# Editing a minibinder against a nuclear transport factor 2 family protein

The binder covers a largely helical patch on its target, a nuclear transport factor 2 family protein from Actinomycetota. This surface mixes nonpolar side chains with charged ones, mostly acidic.

Target sequence: MSDELAIRNVVARLAMLSDGGDLEEYVDLFTDDARWDMPGGELQGRDNLLAGAIERRAAGTVGPGSNTRHVIATQTVEVDGDEAVSDAYWQFWVNTATEPSIALFGTYRDRLVRTGGGWKLAHRTIAFG

Starting binder, 94 residues: GRYRSGDLVANPAFDARRRNGELSILGAARVYRSDDPDDPNAPVLRVLSASVKVDRAQTLIVRMRDDDVEVEAELVLYPDGRIEIRTARVRRLR

The binder presents a β-sheet. Its A13, L26, A28 and V47 lie against the target helix spanning D47 to A58, while its D15, R17, R19 and R30 form salt bridges. All structures and outcomes here are computed, not measured: each effect comes from comparing predicted interfaces.

## Candidate 1

Q: What does L26->P do in binder strand 4?

A: Predicted affinity is much lower. L26 rests against target E24 and I54, whereas the proline variant has no reliable pose. Proline lacks leucine's reach and a backbone NH, so it may disturb both packing and strand.

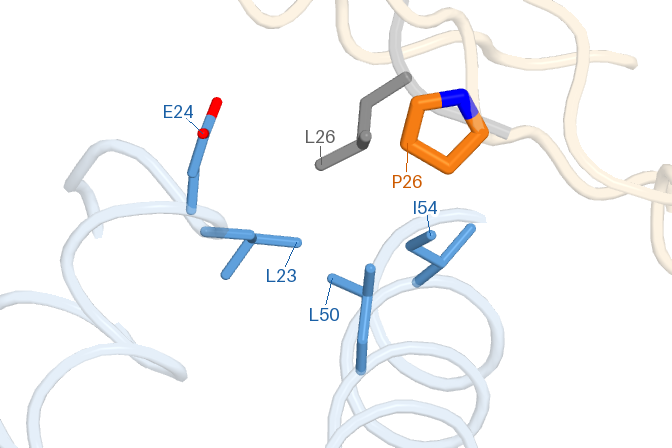
L26->P near target L23, E24, L50 and I54, with the old side chain gray, the new one orange and target residues blue. Here and below, any dashes link polar atoms that lie close in one sampled model; the text goes by what most predictions agree on, which may be fewer bonds.

## Candidate 2

Q: How does the binder respond to V47->R in strand 5 plus A57->G in a loop?

A: With a large predicted loss. Binder V47 sits against target D47 and N48, while A57 makes no lasting contact. The model cannot place this variant confidently. Arginine may crowd the valine's site, but the edits are not separated.

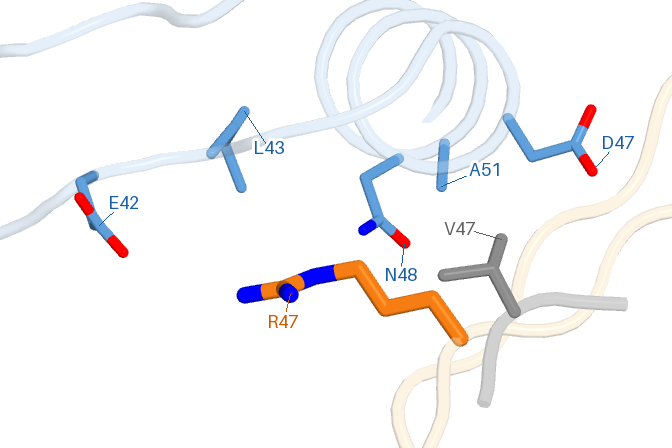
V47->R near target E42, L43, D47, N48 and A51.

## Candidate 3

Q: What follows from I25->V in strand 4?

A: Predicted affinity is about the same. Neither side chain steadily touches the target, and both suit a strand. The starting design remains the running best.

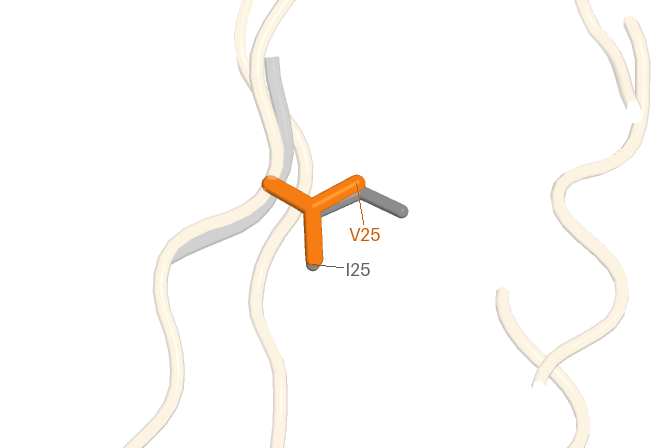
I25->V, with no target residue close enough to draw.

## Candidate 4

Q: What about the loop edit A57->D?

A: The prediction hardly moves. Like the alanine, the aspartate has no regular partner on the target, which probably explains the tolerance for its charge.

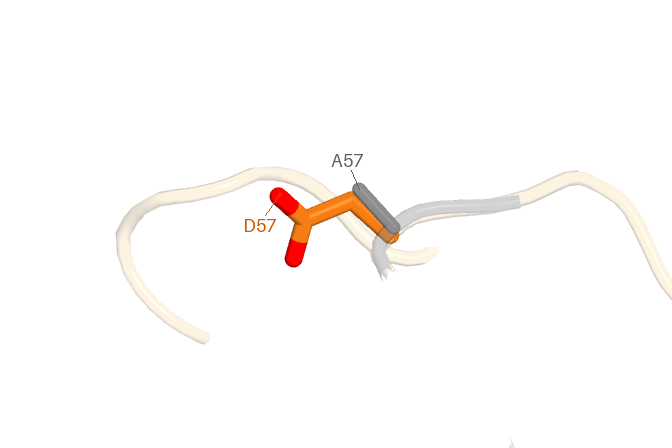
A57->D, with no target residue within drawing range.

## Candidate 5

Q: How do D15->E in strand 3 and L26->M fare together?

A: Predicted affinity is lower. Binder E15 keeps the salt bridge to target R57 but not the packing, and M26 retains target I54 while losing E24. The pose shifts, weakening contacts made by binder R17, R19 and R30. Either longer side chain could be responsible.

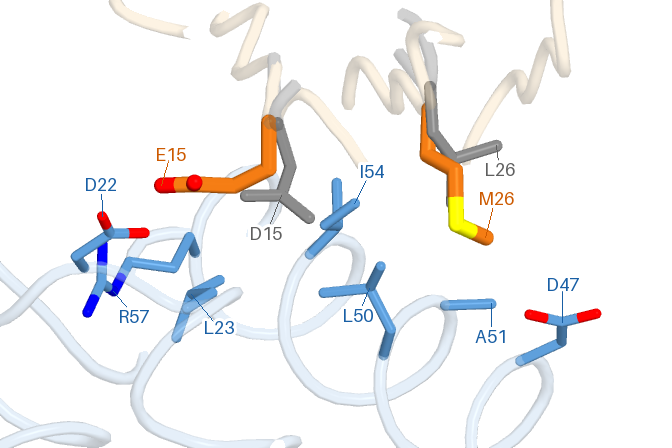
L26->M and D15->E, with the old binder laid onto the new pose, near target D22, L23, D47, L50, A51, I54 and R57.

## Candidate 6

Q: What happens with A28->R and S51->R, in strands 4 and 5?

A: A large predicted loss results. Binder A28 fits against target A51, and binder S51 only grazes target E24. With both arginines, no dependable pose emerges. The close alanine pairing may leave little room, though neither edit is tested alone.

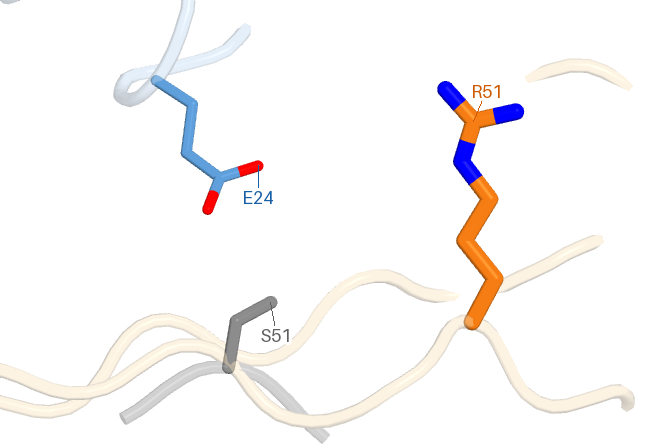
S51->R near target E24, with the variant laid onto the earlier design's pose.

## Candidate 7

Q: What comes of Q58->K in a loop and V90->L in strand 8?

A: Predicted affinity is higher. Neither position holds a target contact before or after, although binder D15 now also lies against target L23. The contacts do not reveal why, or which edit matters. Both edits enter the running best.

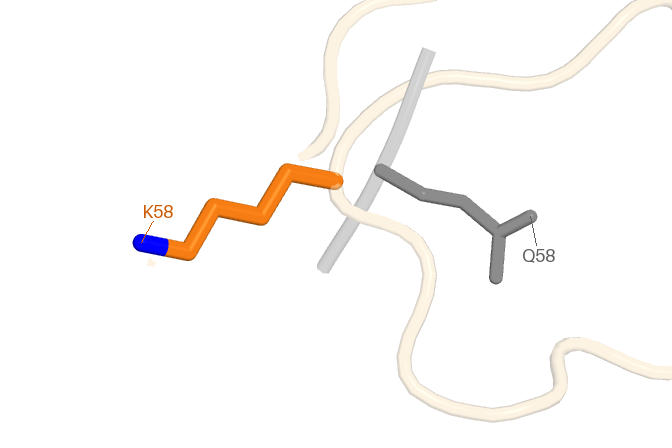
Q58->K, with no target residue near enough to show.

## Candidate 8

Q: What does S49->R do in strand 5?

A: It brings a predicted gain. The serine has no steady partner, but arginine reaches target D47 and L50 and forms a salt bridge with D47. Its length and positive charge appear to suit this spot. R49 joins the running best.

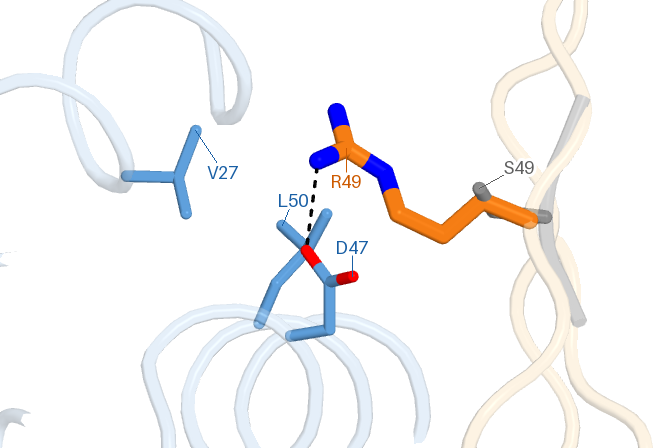
S49->R near target V27, D47 and L50.

## Candidate 9

Q: And R49->I?

A: Predicted affinity falls sharply. Isoleucine, shorter and uncharged, loses the hold on target D47 and L50. Binder R17 also lets go of target E24, and binder V47 of D47. New contacts from binder V44 and R46 evidently do not compensate.

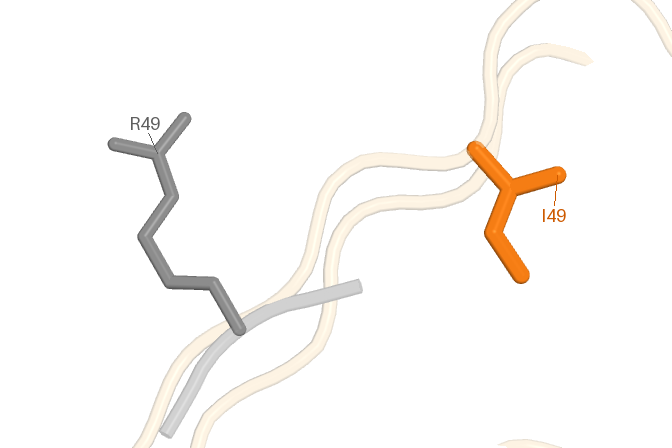
R49->I, with the old binder laid onto the new pose and no target residue close enough to draw.

## Candidate 10

Q: How does R49->K compare?

A: Predicted affinity is essentially unchanged. Lysine gives up target L50 but keeps the packing and salt bridge with D47, suggesting that the charge pair matters more. The running best keeps R49.

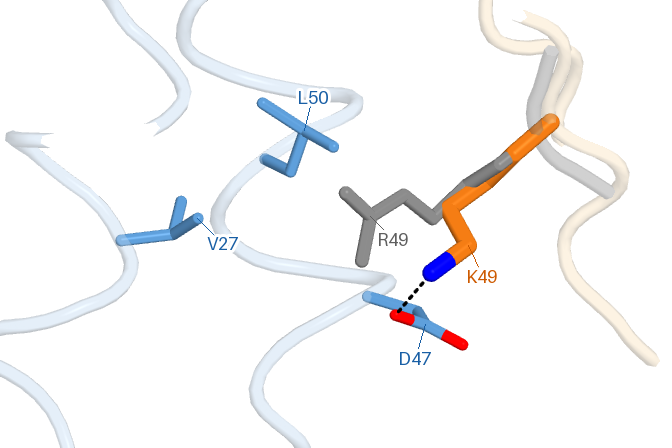
R49->K near target V27, D47 and L50.

## Candidate 11

Q: What is the effect of R49->E?

A: The predicted loss is large. Glutamate still touches target D47, but sets one negative charge beside another, and binder R17 stops packing against target E24. Repulsion in place of a salt bridge is the likely cause.

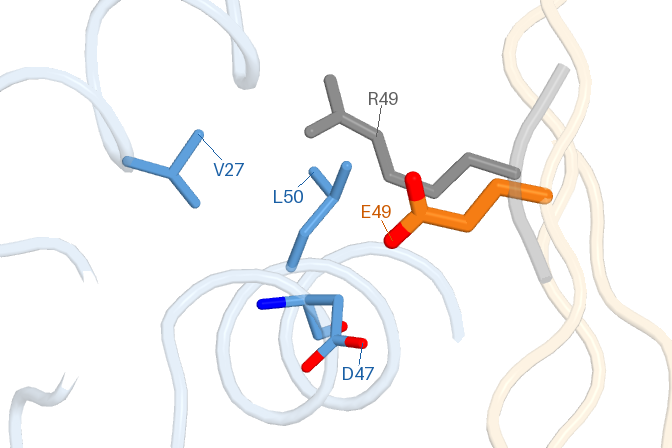
R49->E near target V27, D47 and L50.

## Candidate 12

Q: What does D15->S change?

A: Very little in predicted affinity. Binder D15 touches target L23 and pairs with R57, whereas serine merely brushes I54 and R57. Meanwhile, the salt bridge to target E24 passes from binder R17 to R49. The R57 bridge seems dispensable here, but D15 stays.

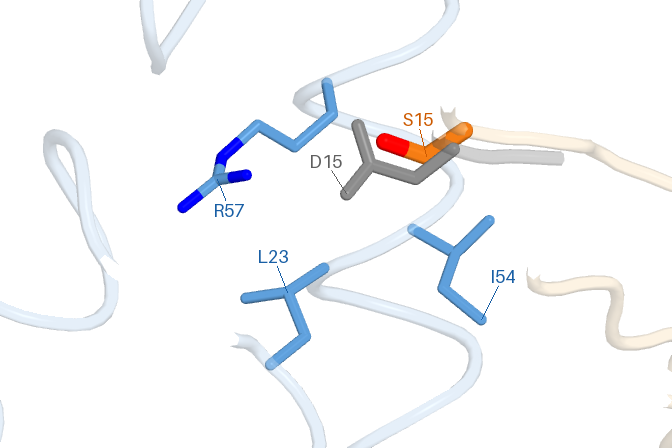
D15->S near target L23, I54 and R57.

## Candidate 13

Q: How does V47->S fare?

A: Predicted affinity is far lower. Serine still meets target D47 but no longer N48. Valine's branched, nonpolar shape probably fills this space better, and it also favors strand structure.

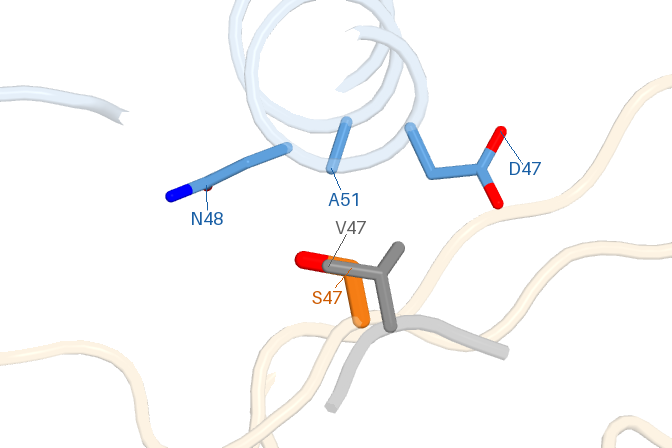
V47->S near target D47, N48 and A51.

## Candidate 14

Q: What follows from N41->T in a binder loop?

A: There is no clear predicted gain or loss. Asparagine hydrogen-bonds to the backbone of target G40, and threonine makes no steady contact, so that bond apparently adds little. N41 is retained.

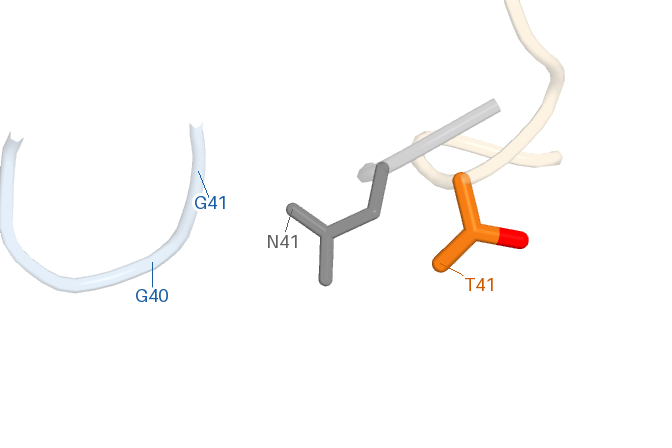
N41->T near target G40 and G41.

## Candidate 15

Q: What do L26->I and G27->Y do together in strand 4?

A: They produce a large predicted loss. Binder I26 keeps target E24 and I54 but misses L23, and Y27 loses the glycine's faint touch on I54. Binder R17 forfeits its salt bridges to target D22 and E24, despite new contacts elsewhere. Altered branching or added bulk could each be the cause.

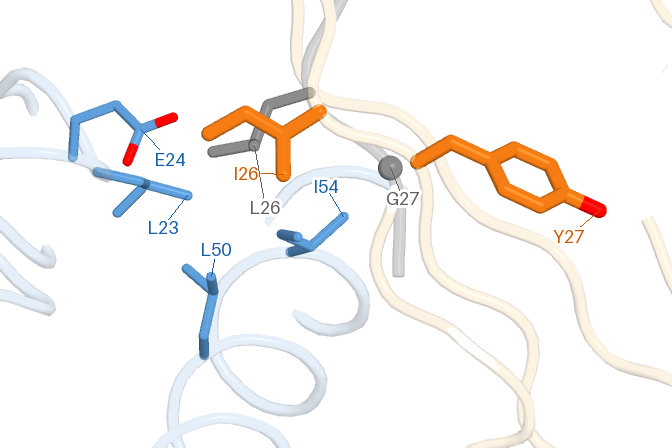
L26->I and G27->Y near target L23, E24, L50 and I54.

## Candidate 16

Q: What about F14->Y in strand 3 with R30->E in strand 4?

A: Predicted affinity drops steeply. Binder F14 only skims target I54 and A58, while R30 hydrogen-bonds to target N48, lies on A51 and pairs with E55. The variant has no trustworthy pose. Repulsion from E55 is plausible, but the tyrosine may contribute.

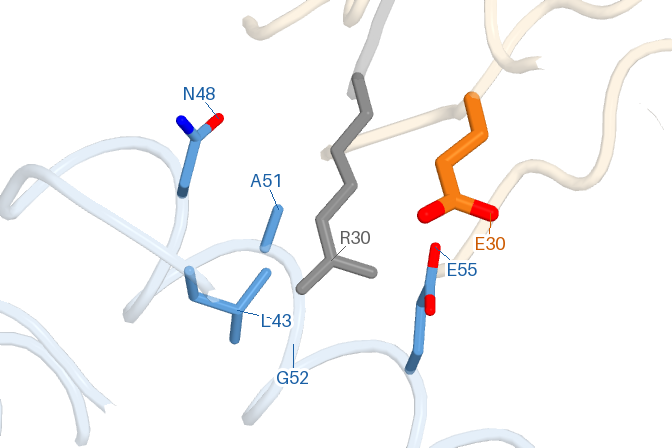
R30->E near target L43, N48, A51, G52 and E55.

## Candidate 17

Q: What is the result of L26->F?

A: Much lower predicted affinity. Leucine touches target L23, E24 and I54, but phenylalanine keeps only E24, and binder R17 loses its grip on that same residue. The site seems to need a particular shape as well as a nonpolar side chain.

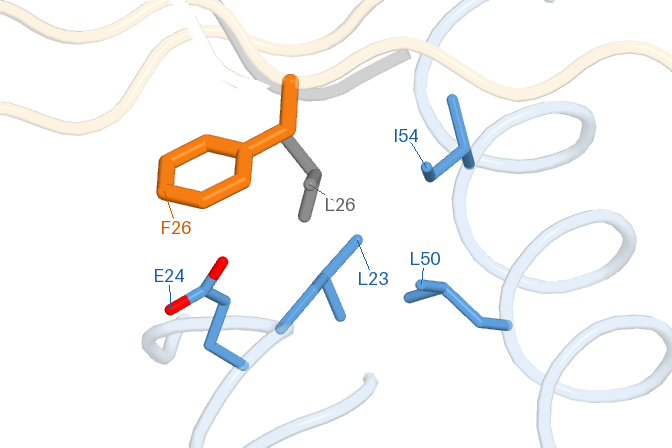
L26->F near target L23, E24, L50 and I54.

## Candidate 18

Q: How does R30->H turn out?

A: It gives a predicted loss. Histidine hydrogen-bonds to target N48 and E55 and still touches A51, but lacks the E55 salt bridge and the bond to the N48 backbone. Binder R17 also loses its bridge to target E24, and L26 its contact with I54. A shorter, mostly neutral side chain seems only a partial substitute.

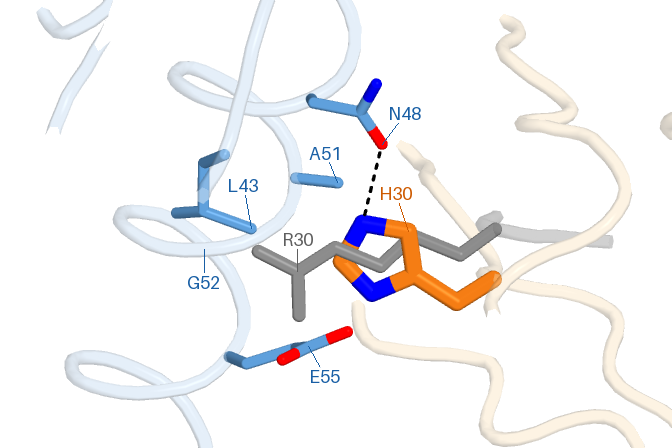
R30->H near target L43, N48, A51, G52 and E55.

## The final design

Candidate 8 is the overall best, carrying S49->R, Q58->K and V90->L. Its interface is confidently modelled, and its predicted affinity is far higher than the starting design's.

Final sequence: GRYRSGDLVANPAFDARRRNGELSILGAARVYRSDDPDDPNAPVLRVLRASVKVDRAKTLIVRMRDDDVEVEAELVLYPDGRIEIRTARLRRLR

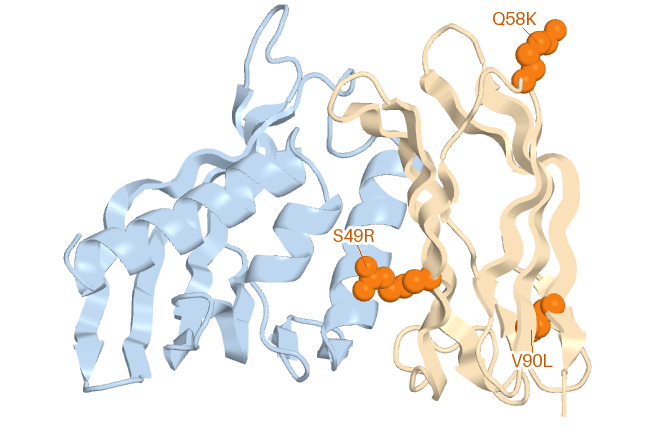
The whole final complex, with the target pale blue, the binder pale orange and side chains that differ from the start as orange spheres.

## What this target wants

The predictions favor closely fitted nonpolar side chains against the target helix: binder L26 on target L23, E24 and I54, and binder V47 on target D47 and N48. Binder A13 and A28 complete this surface, though neither is edited alone.

Around it, they favor long, positive side chains facing the target's acids: arginine or lysine at binder position 49 for target D47, and arginine at position 30 for target N48 and E55. Binder R17 is never edited, but its contacts with target D22 or E24 weaken in several candidates with predicted losses. Binder positions 15, 25, 41 and 57 each tolerate a substitution.

The predictions argue against proline or phenylalanine at binder position 26, serine at 47, isoleucine or glutamate at 49, and histidine at 30. Arginine at 28 or 47 and glutamate at 30 also warrant caution, though each appears only alongside another edit.